# Side-chain swaps in a minibinder against a mycobacterial polyketide cyclase/dehydrase family protein

An exposed phenylalanine on a helix marks this site on the target, a polyketide cyclase/dehydrase family protein from Mycobacteriaceae. The binder is a helical protein of 91 residues. All structures and effects described here are computed predictions, and no binding has been measured.

Target sequence, possibly a single domain of the protein: MAVRTSRKLVIEAPPEAIMDALADVEALLSYTPAYRRVEILDRYDDGRPHHVRLAVKVLGRVDEELLEFRWGPDWLVWDAAQTKQQYAQHVEYTLRPDHVGTSTTVTVDVTVEPDSLIPDYFIKRAGKTIIDAANEGLRQRVLRGKASDQPE

Starting binder: DEDEEIEELFDEFISAAKKGEPEEKIIEIGAKILRKSPLNPSEAESFVRYLGRQFVKDNGPKFSPSESGEIRERFLRLQEALLELVREMFQ

Co-folded model of the target and the binder:
């Protein structure tokens, strides 16, 4: 059975800056405690990650995921192959700028097909914790980059 | 906050089981997870069976046949104790 989790965060930056920060997948280790190891296996011609190996600690256990990334100008999608703890995982980042283009709503939609014995409650709560940490860390990283780019 | 507390309890449960802590302590940690979680009886029972299966799967290959047998028996006793707790919680 699929378990779905959706989280939103507003970042005061244009979508391009946020997409650039998302492409720096190794930075996830610095602000997302659940992520224990990140390895870019290969990249698209434009330098963006294509296949990424990720070690994630969830519910007391470390799971090894192989991710395939697909990129658009204001969206990111990845799929994870089957692991010991889940049958499938699909993640979508969708960026929606405000009408001025100075703030962006980042929506993260996660669909997991977990082990059938794990209650959805635990999967949803763990997902929320990881996504919220990743989103806040992303926000902080983007805003630091924005501040250093401004003249003064 | 509540989510981080449950994750810490999972860490404690796994660590205690791997270290061979007294069964009473491991059962107590499991009971805390169950009581803090809004599970119906069927979900609680399923979760207890998941914990037993995961401990056997995670630890069994690491030990000699005699050690693996003892670890399996220990997890089965823990599973039965937690299942009895679930039955009492939902009476």
């Amino acid at each position: 059975m699929a378990v779905r989790t959706s989280r939103k965060l507003v970042i005061e930056a244009p979508p391009e800056a946020i997409m650039d920060a998302l492409a720096d997948v190794e930075a996830l280790l610095s602000y997302t405690p659940a992520y224990r190891r990140v390895e870019i296996l290969d990249r698209y011609d434009d330098g963006r990650p294509h296949h990424v190996r990720l070690a994630v600690k969830v519910l007391g256990r470390v799971d090894e995921e192989l991710l395939e990334f697909r990129w658009g100008p204001d969206w990111l999608v990845w799929d994870a192959a089957q692991t010991k703890q889940q049958y499938a995982q699909h993640v979508e980042y969708t960026l929606r700028p405000d009408h001025v283009g100075t703030s962006t709503t980042v929506t993260v939609d996660v669909t997991v097909e977990p082990d059938s014995l794990i209650p959805d409650y635990f999967i949803k709560r763990a997902g929320k914790t990881i996504i919220d940490a990743a989103n806040e860390g992303l926000r902080q990283r983007v805003l630091r980059g924005k501040a250093s780019d401004q003249p003064e | 906050d509540e989510d981080e507390e449950i994750e810490e309890l999972f860490d404690e449960f796994i660590s205690a089981a791997k270290k061979g802590e007294p069964e009473e302590k491991i059962i107590e940690i499991g009971a805390k997870i169950l009581r803090k979680s809004p599970l119906n009886p069927s979900e609680a029972e399923s979760f207890v069976r998941y914990l037993g299966r995961q401990f056997v799967k995670d630890n069994g290959p690491k030990f000699s046949p005699s050690e693996s047998g003892e670890i399996r028996e220990r997890f089965l006793r823990l599973q039965e104790a937690l299942l009895e707790l679930v039955r009492e919680m939902f009476q």

On the target, Phe122 shares its helix with Tyr121 and Arg125 and follows a loop bearing Asp115, Leu117, Ile118 and Pro119. A second patch runs from Lys57 to Arg61. Each round modifies the current lead, initially the starting binder.

## Round 1: Glu7Gln

The binder is changed by Glu7Gln, and a large impairment of binding is predicted. In the binder's first helix, Glu7 lies against target Leu59 and hydrogen-bonds to its backbone. The variant has no reliable placement on the target. Glutamine is similar in size but neutral, which suggests that this backbone contact prefers a charged carboxylate.

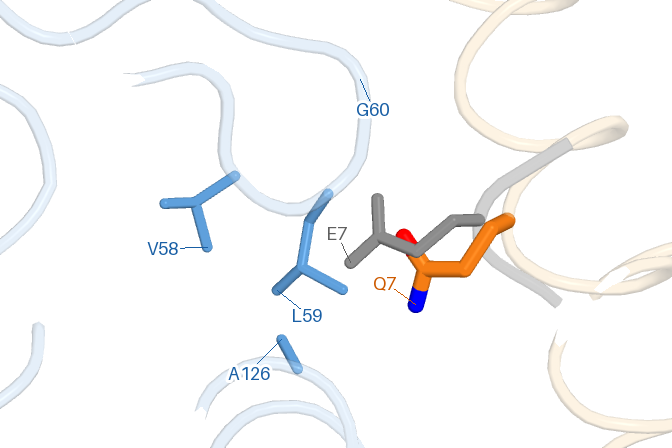
Glu7Gln near target Val58, Leu59 and Gly60, with the old side chain gray, the new one orange and target residues blue. Here and below, any dashes link polar atoms that lie close in one sampled model; the text counts only contacts that most of the models share.

## Round 2: Phe47Lys

Binding-wise, the Phe47Lys variant is predicted to be severely impaired. Phe47, in the binder's third helix, rests on target Pro119 and Phe122, whereas lysine yields no trustworthy complex. Burying a charge against these nonpolar rings is probably too costly.

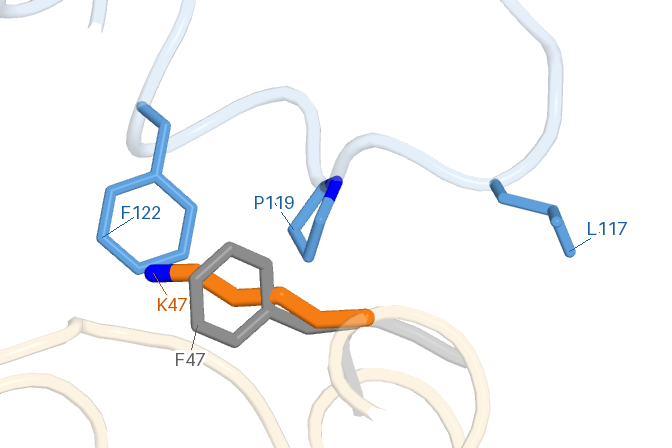
Phe47Lys, laid onto the earlier design's pose, with target Leu117, Pro119 and Phe122.

## Round 3: Ile14Tyr

The Ile14Tyr variant loses affinity in the prediction. Ile14, in the first helix, covers target Gly60 and Arg61. With tyrosine the docking is uncertain, so contacts cannot show whether the ring or its hydroxyl is the difficulty.

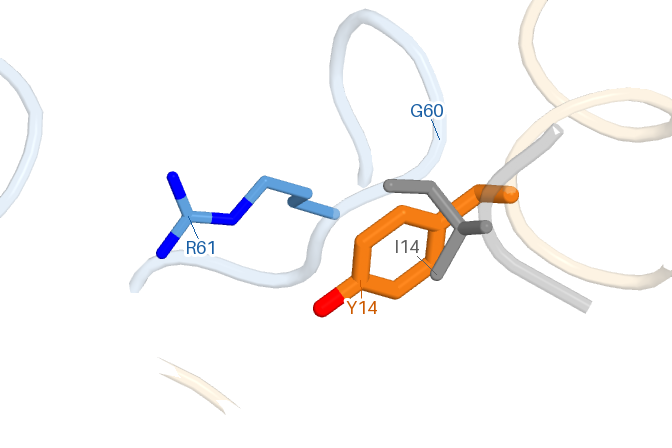
Ile14Tyr beside target Gly60 and Arg61.

## Round 4: Ser46Tyr

The Ser46Tyr variant's modelled affinity is far lower than that of the current lead. Ser46, in the third helix, sits close enough to hydrogen-bond to the backbone of target Leu117. The variant finds no dependable binding position, plausibly because a large ring cannot fit so near the target's loop.

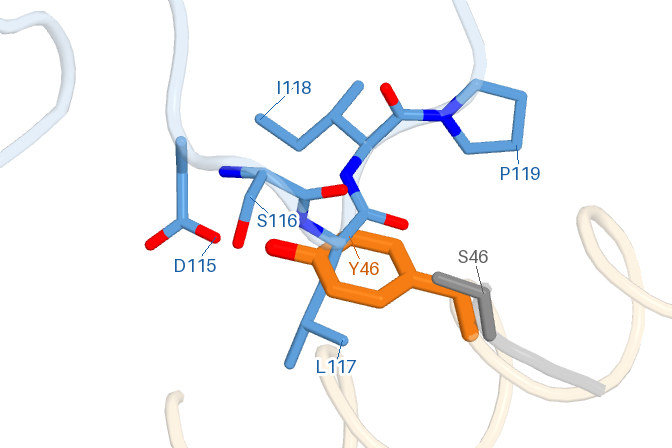
Ser46Tyr, laid onto the earlier design's pose, with the target loop from Asp115 to Pro119.

## Round 5: Asp11Ser and Ile14Phe

The form carrying Asp11Ser and Ile14Phe is predicted to grip the target more tightly, and it becomes the current lead. Both swaps are in the first helix. Ser11 replaces a salt bridge to target Lys57 with a hydrogen bond, and Phe14 takes over the contact with Gly60 and Arg61. Binder Glu7 now also meets target Val58 and bonds to the Gly60 backbone, while binder Ser46 trades its hydrogen bond to Leu117 for simple contact.

A flat ring may suit the surface that glycine leaves open, which would point to tyrosine's hydroxyl as the problem in round 3. Neither swap is tested alone, however, so the credit belongs to the pair.

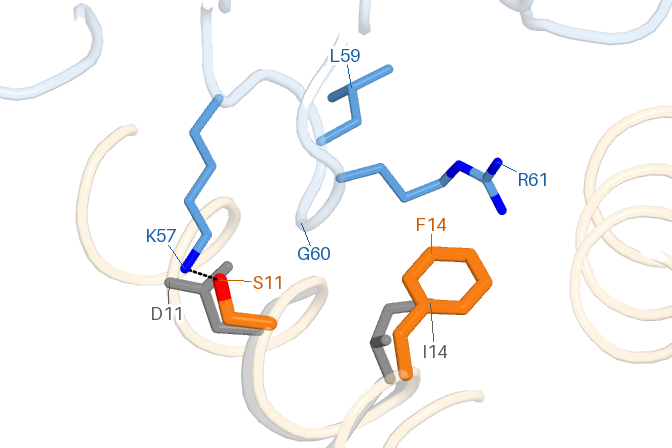
Asp11Ser and Ile14Phe with target Lys57, Leu59, Gly60 and Arg61.

## Round 6: Glu43Gln and Arg77Glu

Glu43Gln and Arg77Glu are introduced together, and what follows is a large drop in predicted binding. Glu43, in the third helix, leans on target Pro119, which Gln43 only grazes. Position 77, in the fourth helix, has no lasting target contact with either residue. Binder Glu7, Leu39 and Ser46 lose touch with target Val58, Tyr121 and Leu117, respectively. The whole interface appears to loosen, but neither swap can be singled out.

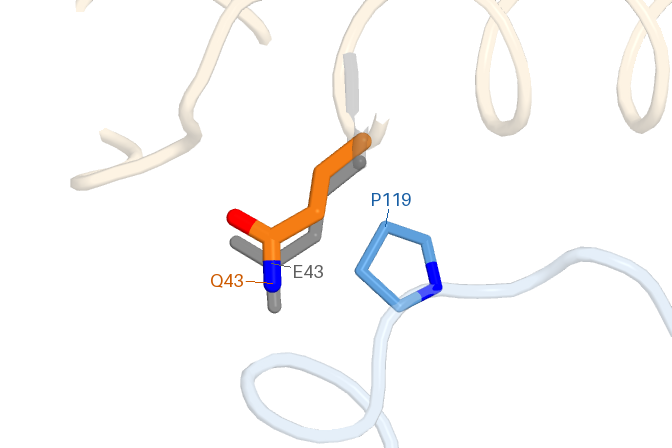
Glu43Gln beside target Pro119.

## Round 7: Leu39Phe and Phe47Ala

For binding, the variant with Leu39Phe and Phe47Ala is computed to be much worse. Leu39, in the loop before the binder's third helix, touches target Pro119, Tyr121 and Phe122, and Phe47 shares Pro119 and Phe122 with it. The variant cannot be placed with confidence. Crowding at 39, a cavity at 47, or both could disrupt this nonpolar cluster.

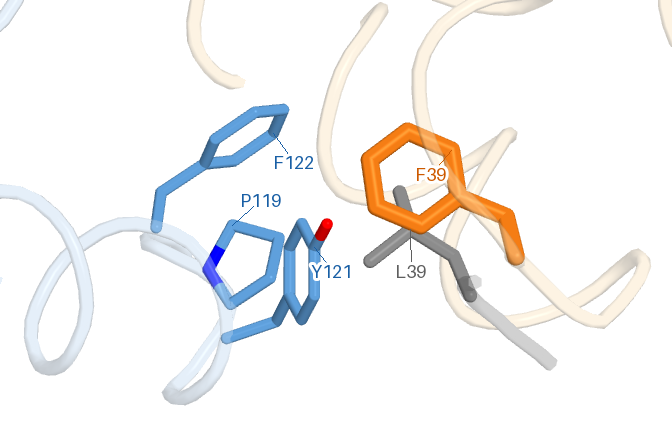
Leu39Phe with target Pro119, Tyr121 and Phe122.

## Round 8: Phe47Leu

The Phe47Leu variant gains predicted affinity and becomes the current lead. Leucine keeps the contacts with target Pro119 and Phe122, and binder Arg49 now reaches Leu117. Meanwhile binder Asp3 loses its salt bridge to target Lys128, Ile33 leaves Phe122, and Ser37 leaves Tyr121. Since the design improves despite these losses, a smaller, branched nonpolar side chain may simply seat the third helix better.

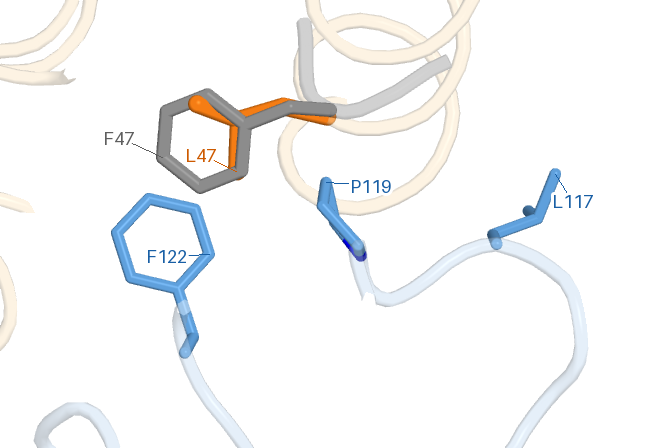
Phe47Leu with target Leu117, Pro119 and Phe122.

## Round 9: Leu47Met

Relative to the current lead, Leu47Met has a lower computed affinity. Methionine meets the same target residues, Pro119 and Phe122, so the contacts do not explain the loss. Its flexible, unbranched chain may fill the space less snugly than leucine.

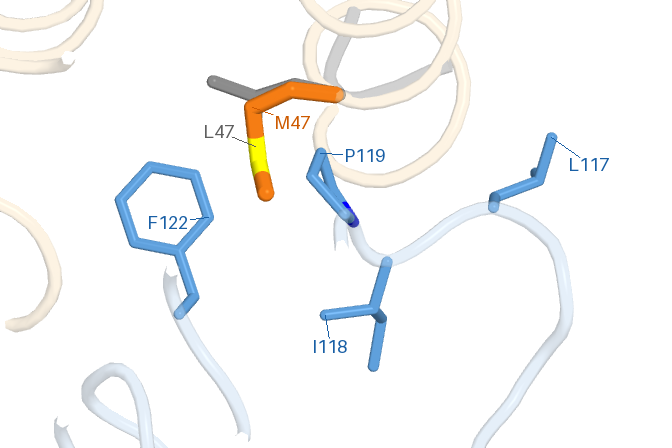
Leu47Met with target Leu117, Ile118, Pro119 and Phe122.

## Round 10: Arg49Phe and Tyr50Phe

With Arg49Phe and Tyr50Phe, the binder is expected to hold the target less tightly. Both third-helix positions keep their contact with target Leu117, and position 50 still meets Ile118. Phe50, however, lacks the hydroxyl through which Tyr50 bonds to target Gln85 in the current lead. That missing bond is a plausible cause, although the swap at 49 may also contribute.

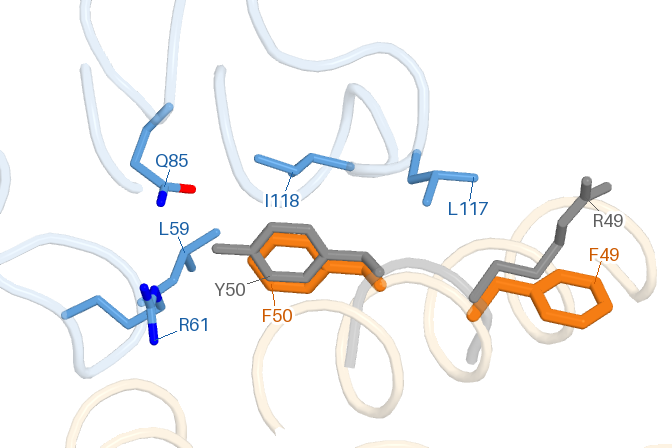
Arg49Phe and Tyr50Phe with target Leu59, Arg61, Gln85, Leu117 and Ile118.

## Round 11: Arg53Lys

The binder receives Arg53Lys, with essentially no net effect on predicted binding. Lysine preserves this third-helix position's salt bridge to target Asp115 but gives up arginine's contact with Leu117. The positive charge seems to matter more than the group that carries it. The swap is not kept.

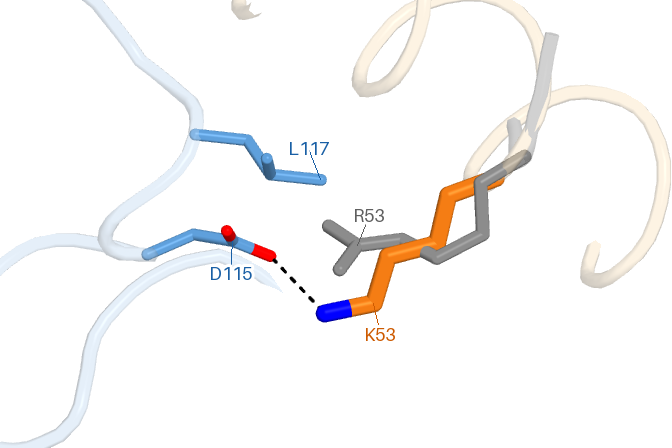
Arg53Lys with target Asp115 and Leu117.

## Round 12: Phe75Met

In modelled binding, the Phe75Met variant is about unchanged. Position 75 lies in the fourth helix, where neither side chain holds a contact with the target. The binder appears to tolerate the nonpolar exchange, but the current lead retains phenylalanine.

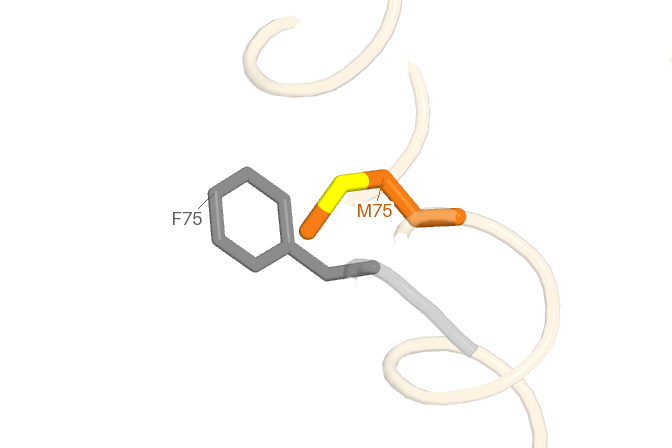
Phe75Met, with no target residue close enough to be drawn.

## Round 13: Arg77Glu

The Arg77Glu variant roughly keeps its predicted affinity and is not carried forward. Position 77 stays clear of the target, although binder Ile33 regains contact with Phe122. The charge reversal alone is thus harmless here, so the loss in round 6 may have depended on Glu43Gln, the combination, or that earlier lead.

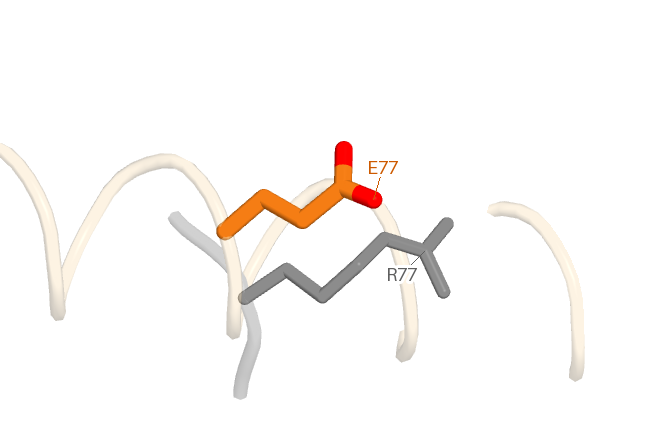
Arg77Glu, with no target residue near enough to be shown.

## Round 14: Phe14Tyr and Ser46Trp

The computed affinity of the variant with Phe14Tyr and Ser46Trp falls far below the current lead's. Binder Phe14 lies against target Arg61 and Ser46 against Leu117, but the variant has no convincing bound arrangement. The result echoes rounds 3 and 4, and either the hydroxyl at 14 or the bulk at 46 could be responsible.

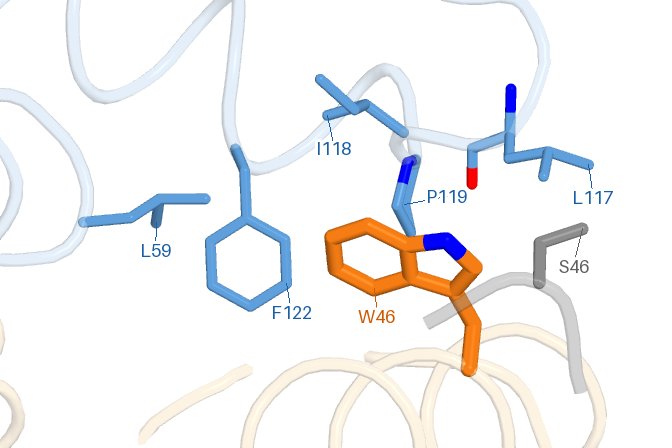
Ser46Trp with target Leu59, Leu117, Ile118, Pro119 and Phe122.

## Round 15: Ser37Leu and Ser46Ile

The form bearing Ser37Leu and Ser46Ile is predicted to grip the target much less tightly. Ser37, in a binder loop, touches target Phe122, while Ser46 touches Leu117. Larger nonpolar residues might seem to suit these partners, yet no reliable complex emerges. One or both positions probably lack the room.

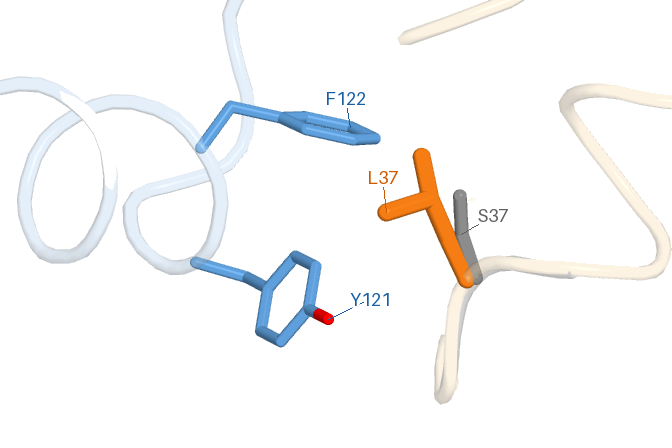
Ser37Leu, laid onto the earlier design's pose, with target Tyr121 and Phe122.

## Round 16: Arg35Lys and Glu43Gln

Arg35Lys and Glu43Gln are made together, and little net change in binding is predicted. Position 35, in the second helix, remains out of steady reach of the target. Gln43 this time maintains the contact with target Pro119, and binder Ile33 again meets Phe122. A charge at 43 therefore seems dispensable in this setting, and neither swap from round 6 is harmful in every context. The current lead stays as it is.

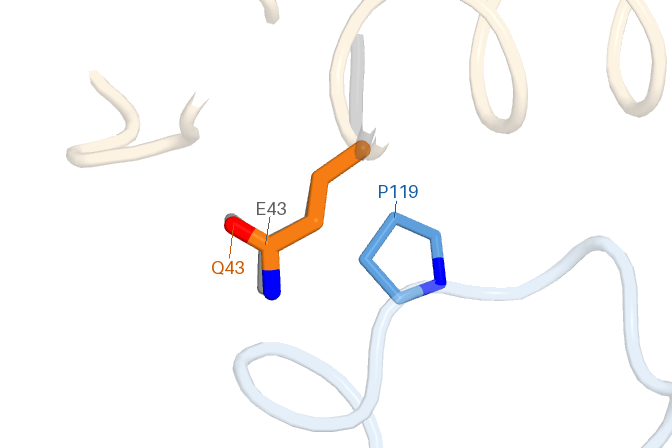
Glu43Gln next to target Pro119.

## Round 17: Leu47Ala

As for binding, the Leu47Ala variant is impaired in the model. Alanine still touches target Pro119 but no longer reaches Phe122. New contacts from binder Ile33 to Phe122 and from Ser37 to Tyr121 apparently do not compensate. Position 47 seems to need enough nonpolar bulk to span both the proline and the phenylalanine.

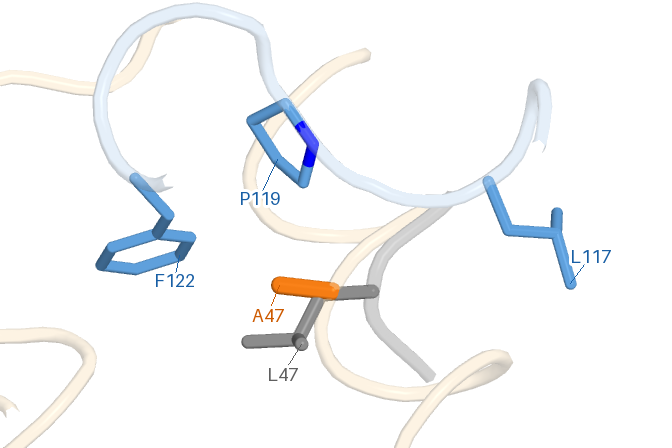
Leu47Ala with target Leu117, Pro119 and Phe122.

## Round 18: Glu2Lys

The Glu2Lys variant gains affinity in the prediction and becomes the current lead. At the start of the first helix, Glu2 only brushes target Tyr121 and Arg125, and Lys2 only brushes Tyr121. These faint contacts do not account for the improvement.

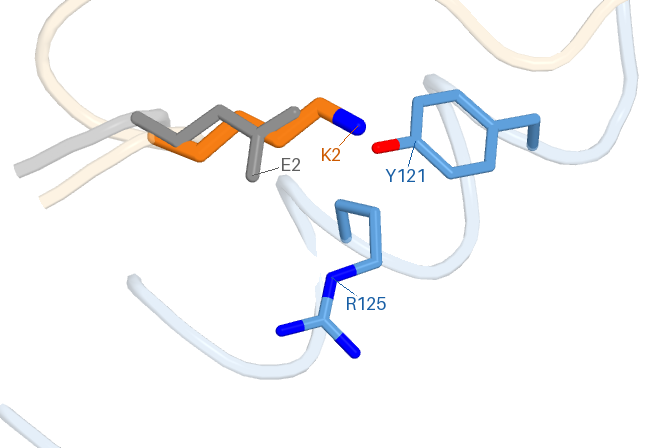
Glu2Lys near target Tyr121 and Arg125.

## The resulting design

The best design overall carries Glu2Lys, Asp11Ser, Ile14Phe and Phe47Leu. It is predicted to bind far better than the starting binder, and its interface is modelled with confidence.

Final binder: DKDEEIEELFSEFFSAAKKGEPEEKIIEIGAKILRKSPLNPSEAESLVRYLGRQFVKDNGPKFSPSESGEIRERFLRLQEALLELVREMFQ

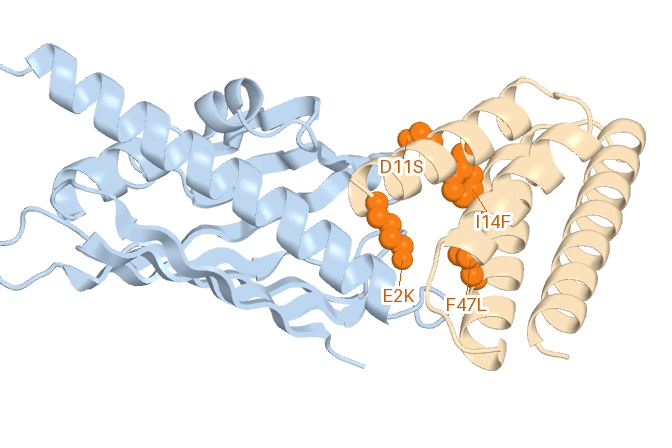
The final complex, with the target pale blue, the binder pale orange and side chains that differ from the start as orange spheres.

## What the target wants from a binder

The predictions favor a closely fitted nonpolar cluster around target Pro119 and Phe122, supplied by binder Ile6, Phe10, Leu39 and Leu47. At 47, leucine does better than phenylalanine, methionine or alanine, and lysine is strongly disfavored. Along the target's Lys57 to Arg61 patch, they favor glutamate at binder position 7 for its backbone hydrogen bonds, and Ser11 together with Phe14.

Around the edge, the favored design has binder Tyr50 bonded to target Gln85 and either arginine or lysine at 53 facing Asp115. Binder Asp3 and Asp58 form salt bridges to target Arg125 and Arg61, though neither is varied here. Lysine is preferred to glutamate at 2 for unclear reasons, while the swaps at 35, 75 and 77 offer no predicted gain.

The changes to avoid, according to the predictions, are glutamine at 7, tyrosine at 14 and bulky residues at 46, where the binder closely approaches target Leu117. Enlarging Ser37 or Leu39 and removing the Tyr50 hydroxyl also look unfavorable, although each is tested only alongside another swap.